Designing an antibody Fv against an archaeal acylphosphatase

A tyrosine stands out on one strand of this archaeal acylphosphatase, an enzyme that hydrolyzes acyl phosphates. It offers a ring to pack against and polar groups for hydrogen bonds, and three loops of the starting antibody Fv meet around it.

Target sequence: MNEEKRVEIKVFGLVQGVFFRASTRDVGRKLGLKGTVRNMNDGSVEIIAEGTEEKLSKLIKFAKQGPPSAEVYDVQVTWIQAKGDMTYFGISF

Starting Fv: VH: QVQLVQSGAEVKKPGASVKVSCKASGYTFTGYNINWMRQAPGQGLEWMGWINPNAGNQTYADKFQGRVTFTLDTSISTAYMELSRLRSDDTAVYYCARLSGKRQGFDYWGQGTLVTVSS VL: DVVMTQSPLSLPVTLGQPASISCRSSQSVLSSLGKELLHWYLQKPGQSPQLLIYLGSNRFSGVPDRFSGSGSGTDFTLKISRVEAEDVGVYYCMQVLQNLFTFGQGTKLEIK

Modelled complex:
């Protein structure tokens, strides 16, 4: 059964100031995922999302590639149980 | 052509602060993180941290946390490093360098700024 | 914290002979995307450092092909197939993990 899951993703590289957050939001919305994306002080982008494993795996695939201006060199993914507290996919500050 | 030009040498007393500038040209300043390094006389390179000119955030190496501040003036494509409460072992050449997105390494470096801390 | 260890720290070499410098990381520098996040720099006497090799084995623009990088995970090697006088200086390896940067101690290459 495809139950709801949650991922916490950290994306490292040249990933801030390259439209990563906006692109992630758009992909998340197109996939029907709930979640958020933000820039972190360590230079990474954090993505937190909830949905089916299939849809979350597609979001992870996007995060590994990034938008055209980004250069991703590492992606750290943590899978946990969904909390049900996520909203329409947006950018957090 | 990409160029990073740093401010001139400084002589400071212990307890003072120093502010080194790094003026960039030949590329889009906001597209690349600026990293700061130092090198004490006869010693190796030491990374101090970076600043992101587009996002406006920074990270400092643990050793310098609380004593170093990175700032920017994007209108003149310039990054600044300020080191406070100077000690004699802060005597070093200080470098700025640009982080290449594609290579993930420092592809262009400033000429270095000698800071001498002496009583 | 990642510790980068270079060997040797001093490397006297006869002109025209090969040279080899080792760099060892306390943690793997292989990213989840298969990139070796390890770089090599040369600091010639009186100059700023310059990038030689990026991502383990790629030569930076303008670097002669006598320079090569190899290795994976924790163990990396910089080789110079034929040392020339202009190769004198201090060689540094550097790693990037989670957007933090760490240099090795440096290897001083001299012509004997």
């Amino acid at each position: 059964m495809n139950e709801e899951k949650r991922v916490e993703i950290k994306v490292f590289g040249l990933v801030q100031g390259v439209f990563f957050r906006a692109s992630t939001r758009d992909v998340g919305r197109k996939l029907g995922l709930k979640g958020t994306v933000r820039n972190m002080n360590d230079g990474s982008v954090e993505i937190i999302a909830e949905g089916t494993e299939e849809k979350l795996s597609k979001l992870i695939k996007f995060a590994k590639q990034g938008p055209p201006s980004a250069e991703v060199y590492d992606v750290q993914v943590t899978w946990i149980q969904a909390k049900g507290d996520m909203t329409y996919f947006g950018i957090s500050f | 052509q990409v160029q990073l030009v740093q401010s001139g040498a400084e002589v400071k007393k212990p307890g003072a602060s120093v502010k080194v500038s790094c003026k960039a040209s030949g590329y889009t300043f906001t597209g690349y993180n600026i990293n700061w390094m130092r090198q004490a006389p006869g010693q190796g390179l030491e990374w101090m941290g970076w600043i992101n000119p587009n996002a406006g955030n920074q990270t400092y190496a643990d050793k310098f946390q609380g004593r170093v501040t990175f700032t920017l003036d994007t209108s003149i494509s310039t990054a600044y490093m300020e080191l406070s409460r100077l000690r004699s072992d802060d005597t070093a050449v200080y470098y700025c360098a640009r982080l290449s997105g594609k290579r993930q390494g420092f592809d262009y470096w400033g000429q270095g700024t000698l800071v001498t801390v002496s009583s | 914290d990642v510790v980068m260890t270079q060997s040797p720290l001093s490397l006297p070499v006869t002109l025209g002979q090969p040279a080899s410098i080792s760099c060892r990381s306390s943690q793997s520098v292989l990213s989840s995307l298969g990139k070796e996040l390890l770089h090599w720099y040369l600091q010639k006497p009186g100059q700023s450092p310059q990038l030689l090799i990026y991502l383990g084995s790629n030569r930076f623009s303008g670097v002669p092909d006598r320079f090569s990088g190899s290795g994976s995970g924790t163990d990396f090697t910089l080789k110079i197939s034929r040392v020339e006088a202009e190769d004198v200086g201090v060689y540094y390896c550097m790693q990037v993990l989670q957007n933090l940067f760490t240099f090795g101690q440096g290897t001083k290459l001299e012509i004997k």

All structures and binding effects here are computed and would need testing by experiment. Numbering runs sequentially along each chain and follows no antibody scheme.

Design 1. The light-chain edit S31I, in CDR-L1, is predicted to impair binding severely relative to the starting Fv. The serine hydrogen-bonds to the backbone of that tyrosine, target Y73, and rests against target D74. With isoleucine, no reliable binding arrangement emerges. A branched side chain with no hydroxyl probably suits this polar spot poorly, and serine stays.

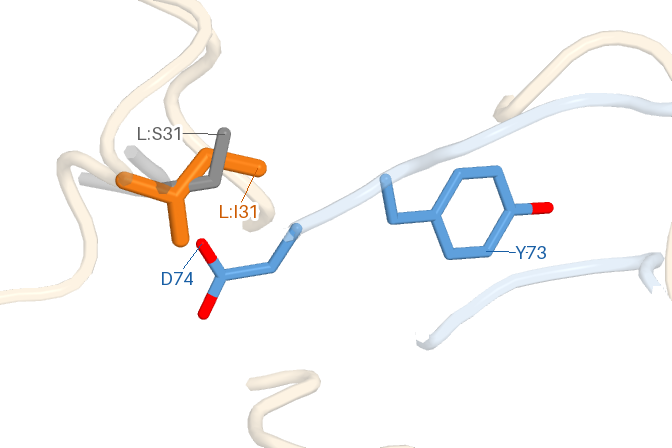
Light-chain S31I beside target Y73 and D74, with the old side chain gray, the new one orange and target residues blue. In every panel, a dashed line is a polar contact in that particular model; the discussion ignores those that don't recur across predictions.

Design 2. Heavy-chain N54R, in CDR-H2, gives a predicted gain. The asparagine lies against target G17, whereas the longer arginine also reaches V18. Elsewhere, heavy-chain K102 gains a salt bridge to target E71, and light-chain Q98 a hydrogen bond to target Q76. Both the added reach and these distant contacts may contribute. This becomes the best design so far.

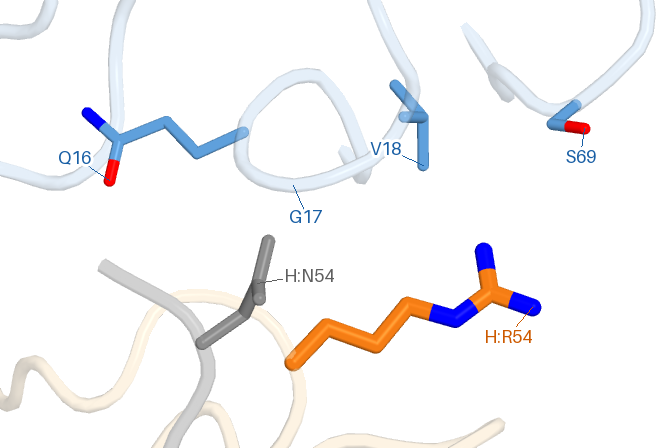
Heavy-chain N54R with target Q16, G17, V18 and S69.

Design 3. With light-chain S32L, in CDR-L1, predicted binding is reduced. The serine hydrogen-bonds to target D74 through both backbone and side chain, and also to the backbone of target V75. Leucine touches V75 but keeps only the backbone bond to D74. New heavy-chain contacts with target L14 and Q16 apparently cannot make up for the missing hydroxyl, and the edit is dropped.

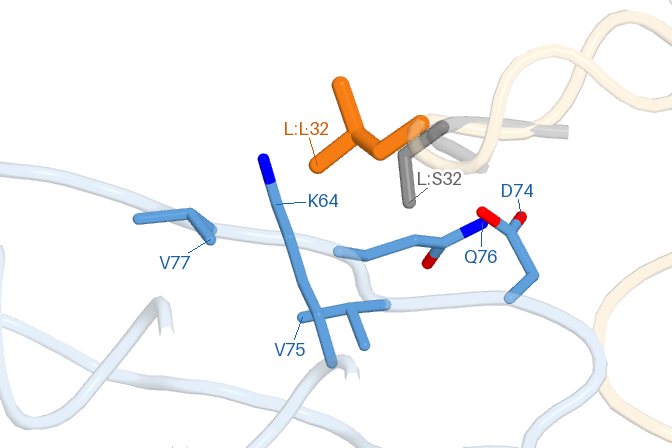
Light-chain S32L with target K64, D74, V75, Q76 and V77.

Design 4. Heavy-chain S100K, in CDR-H3, brings a large predicted loss. The serine only grazes target Y73, yet the lysine variant cannot be placed on the target with confidence. So faint a contact does not explain the result, though a long, charged side chain may disturb the loop. Serine is retained.

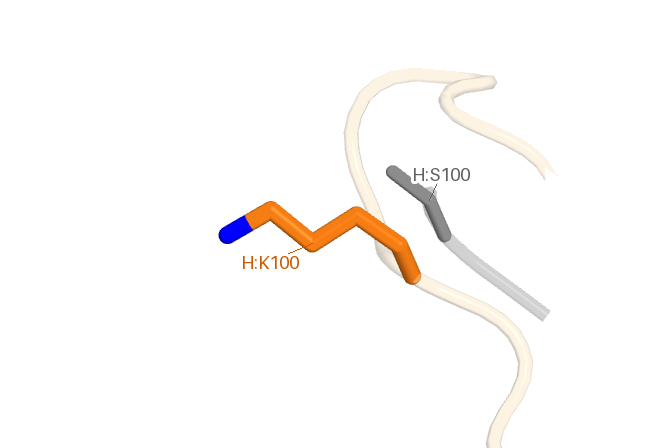
Heavy-chain S100K, with no target residue near enough to draw.

Design 5. Heavy-chain N57G, in CDR-H2, is predicted to destabilize the complex. The asparagine hydrogen-bonds to target Q16, while glycine makes no lasting contact. The Fv also shifts, and heavy-chain K102 loses its salt bridge to target E71. The amide seems to help position the antibody, and it stays.

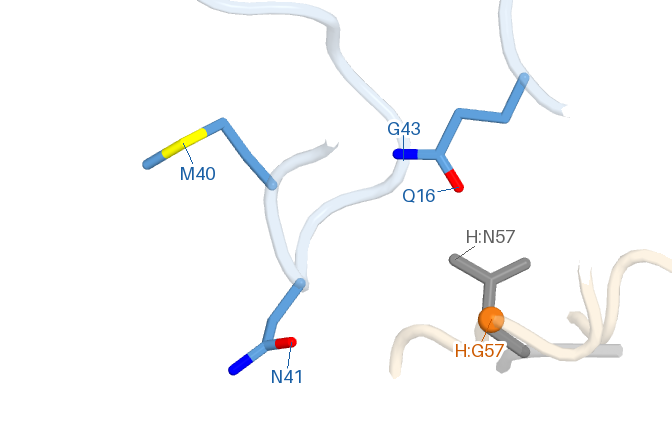
Heavy-chain N57G with target Q16, M40, N41 and G43.

Design 6. Light-chain S32W makes the Fv less likely to bind, by the model. Tryptophan lies against target K64, V75 and V77 and preserves two of serine's hydrogen bonds, but loses the side-chain bond to target D74. In the heavy chain, R103 takes over the contacts of K102 and Q104 with target E71 and Y73. Both leucine and tryptophan give up the same bond to D74, suggesting that it is worth more than extra packing. The edit is discarded.

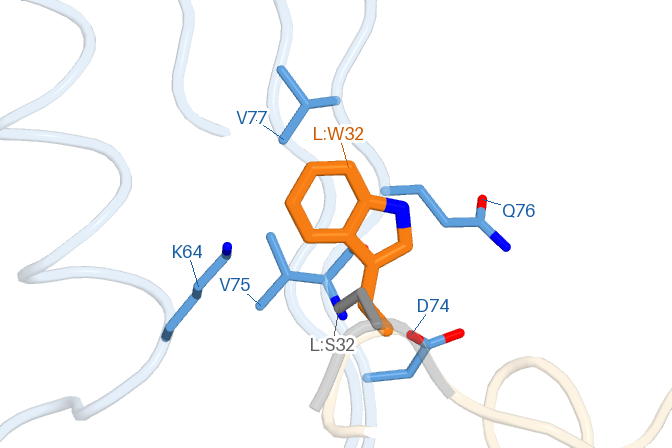
Light-chain S32W with target K64, D74, V75, Q76 and V77.

Design 7. Light-chain N99D, in CDR-L3, is predicted to impair binding greatly. In the best design so far, the asparagine sits against target F12 and hydrogen-bonds to the backbones of target G13 and D42. The aspartate variant yields no dependable model of the complex. Aspartate has a similar shape, but its side chain cannot donate hydrogen bonds and may be repelled by D42. Asparagine remains.

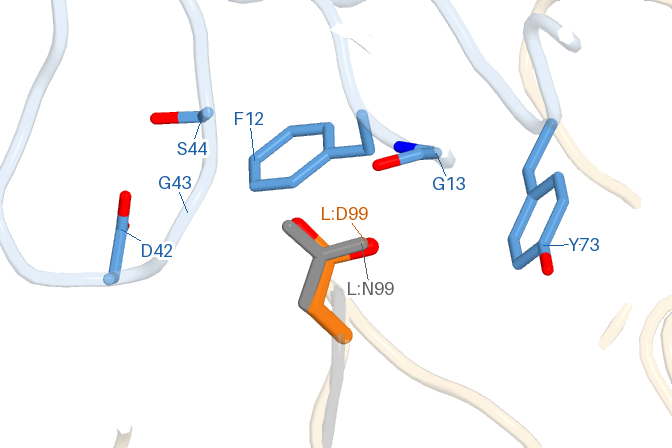
Light-chain N99D, laid onto the earlier design's pose, with target F12, G13, D42, G43, S44 and Y73.

Design 8. Heavy-chain G101P, in CDR-H3, is predicted to stabilize the complex. Glycine merely brushes target E71 and Y73, while proline settles against target L14 and E71. Its ring supplies nonpolar surface and restricts the backbone, which may hold the loop in a useful shape. The edit is carried forward.

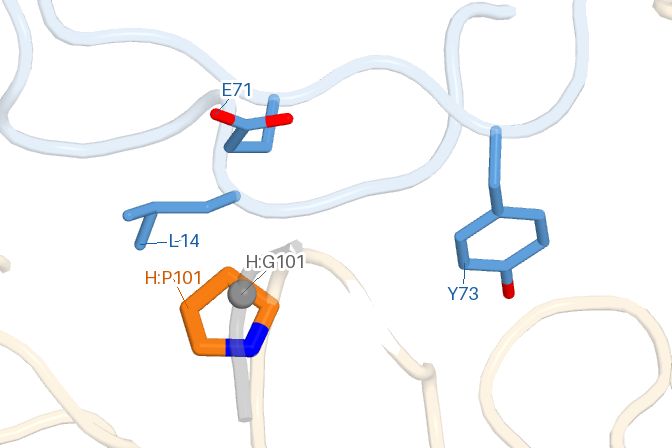
Heavy-chain G101P with target L14, E71 and Y73.

Design 9. After heavy-chain W50Y, in CDR-H2, predicted binding is essentially unchanged. Tryptophan rests on target D42 and G43, which the smaller tyrosine scarcely reaches. That packing therefore seems to contribute little. With nothing gained, tryptophan stays.

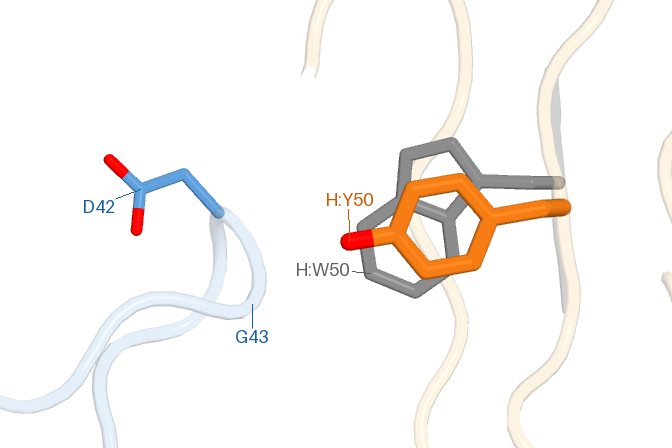
Heavy-chain W50Y with target D42 and G43.

Design 10. Heavy-chain Q58S, also in CDR-H2, is predicted to improve binding. Glutamine and serine each make only glancing contact with target N41, so the contacts do not explain why the shorter polar side chain is preferred. The edit joins the best design so far.

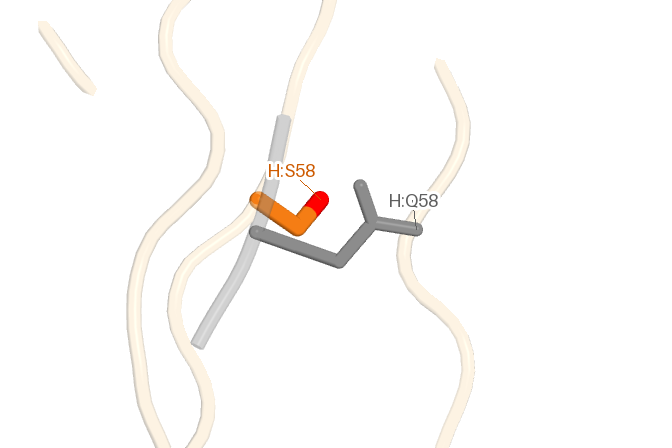
Heavy-chain Q58S, with no target residue near enough to draw.

Design 11. With light-chain V96L, in CDR-L3, the Fv is more likely to bind, by the model. At this stage valine only skims target Y73, whereas leucine packs against it. One more carbon plausibly closes a gap beside the aromatic ring. Leucine is kept.

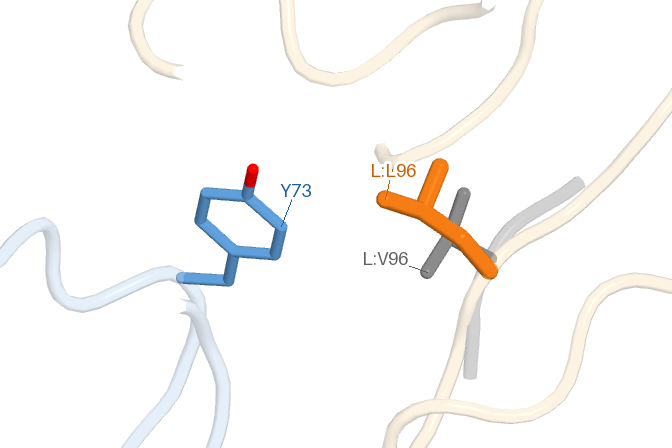
Light-chain V96L with target Y73.

Design 12. Heavy-chain G31D and light-chain V29A, L97R and Q98N together give a predicted gain. The first two, in CDR-H1 and CDR-L1, have no persistent target contact before or after. In CDR-L3, R97 lightly touches target Q76, where leucine had no steady partner, and N98 retains glutamine's packing on target F12 and hydrogen bond to Q76. Light-chain L33 gains contact with target Y73, and light-chain N99 a bond to the backbone of target G43. Heavy-chain R54 and P101 lose their packing on target V18 and E71, respectively. No single edit can be credited, and all four go forward.

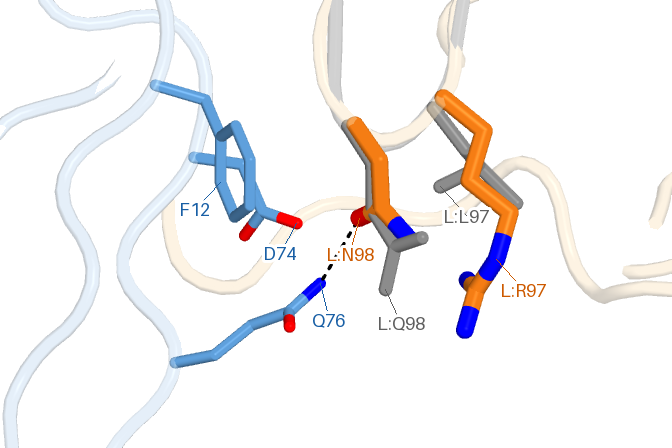
Light-chain Q98N and L97R with target F12, D74 and Q76.

Design 13. Heavy-chain Q104Y, in CDR-H3, produces a predicted loss. Both side chains lie against target Y73, and light-chain K35 and L37 now do too. However, heavy-chain P101 loses its contact with target L14 and its backbone hydrogen bond to Y73, and light-chain N99 loses its bond to target G13. The rigid ring may unsettle these contacts, outweighing the new packing. Glutamine is retained.

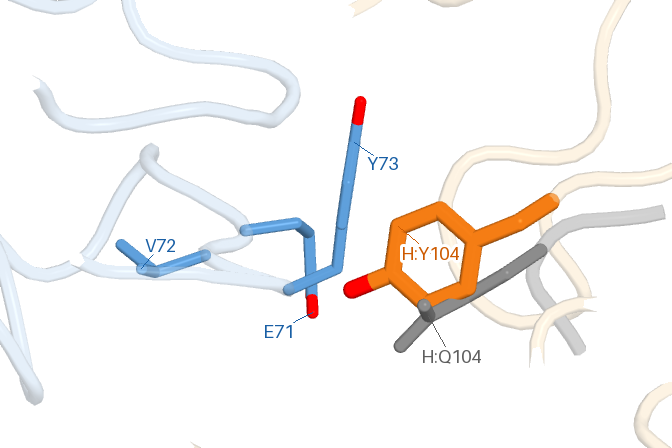
Heavy-chain Q104Y with target E71, V72 and Y73.

Design 14. Heavy-chain Q104R leaves predicted binding about the same. Arginine maintains the contact with target Y73 and adds a salt bridge to target E71 and a hydrogen bond to the backbone of V72, while light-chain L33 loses its packing on Y73. A flexible side chain seems better tolerated here than a ring, but the new polar bonds may barely repay the cost of shedding water. The edit is not adopted.

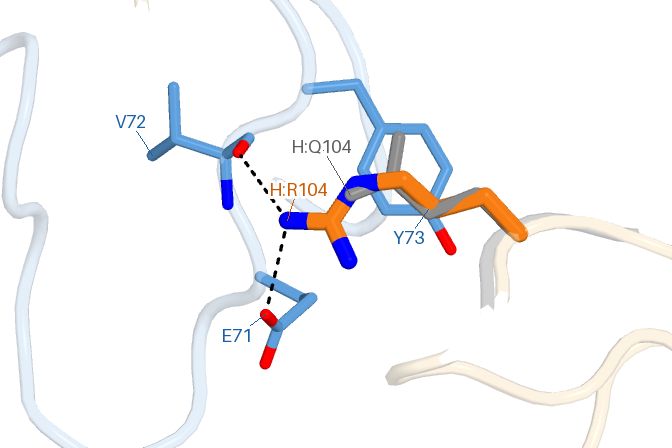
Heavy-chain Q104R with target E71, V72 and Y73.

Design 15. With light-chain N99S, predicted binding is sharply reduced. Asparagine touches target F12 and bonds to the backbones of G13, D42 and G43. Serine keeps only the D42 bond and adds one from its own backbone to target Y73. Heavy-chain packing also rearranges, and heavy-chain P101 loses its bond to Y73. Together with N99D, this suggests that the position needs both the reach and the hydrogen-bond donors of a neutral amide. Asparagine stays.

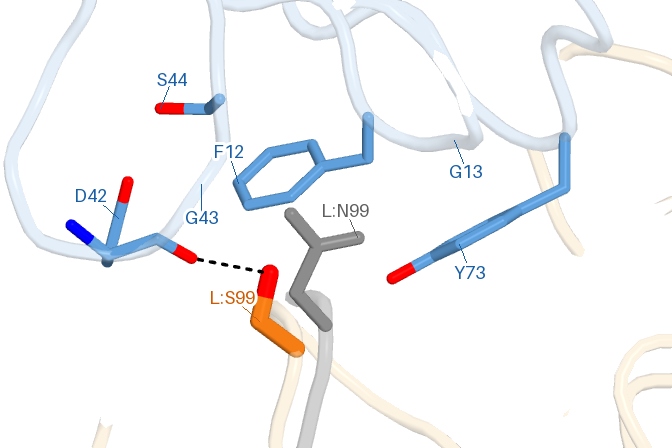
Light-chain N99S with target F12, G13, D42, G43, S44 and Y73.

The best design overall is design 12, with a confidently modelled interface and a large predicted gain over the start. It carries heavy-chain G31D, N54R, Q58S and G101P, and light-chain V29A, V96L, L97R and Q98N.

Final Fv: VH: QVQLVQSGAEVKKPGASVKVSCKASGYTFTDYNINWMRQAPGQGLEWMGWINPRAGNSTYADKFQGRVTFTLDTSISTAYMELSRLRSDDTAVYYCARLSPKRQGFDYWGQGTLVTVSS VL: DVVMTQSPLSLPVTLGQPASISCRSSQSALSSLGKELLHWYLQKPGQSPQLLIYLGSNRFSGVPDRFSGSGSGTDFTLKISRVEAEDVGVYYCMQLRNNLFTFGQGTKLEIK

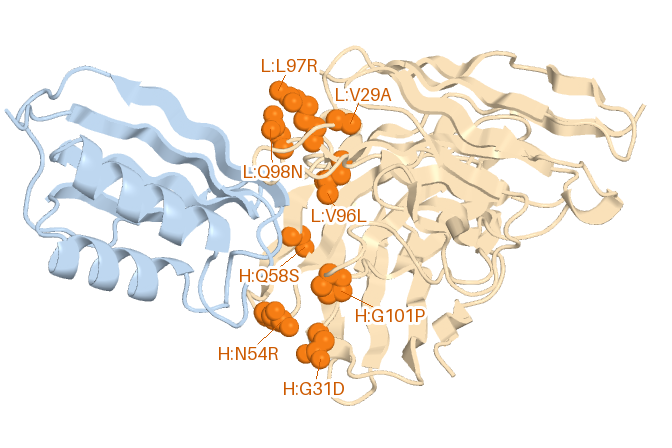
The whole final complex, with the target pale blue, the binder pale orange and side chains that differ from the start as orange spheres.

The predictions favor a binder that surrounds target Y73 and anchors itself nearby with small polar side chains. In the light chain, this means S31 and S32 hydrogen-bonding along target Y73 to V75, the amide of N99 bonding to the backbones of target G13, D42 and G43, and nonpolar L96 against the tyrosine. In the heavy chain, they favor P101 against target L14, a long R54 by target G17, the amide of N57 at target Q16, and flexible glutamine or arginine at position 104. Serine is also preferred at heavy-chain 58 and 100, for reasons the contacts leave open.

The predictions argue against trading the light-chain serines for hydrophobic bulk, charging or shortening light-chain N99, removing the side chain of heavy-chain N57, or placing lysine at heavy-chain 100 or tyrosine at heavy-chain 104. Added packing is expected to help most where it leaves the existing hydrogen bonds intact.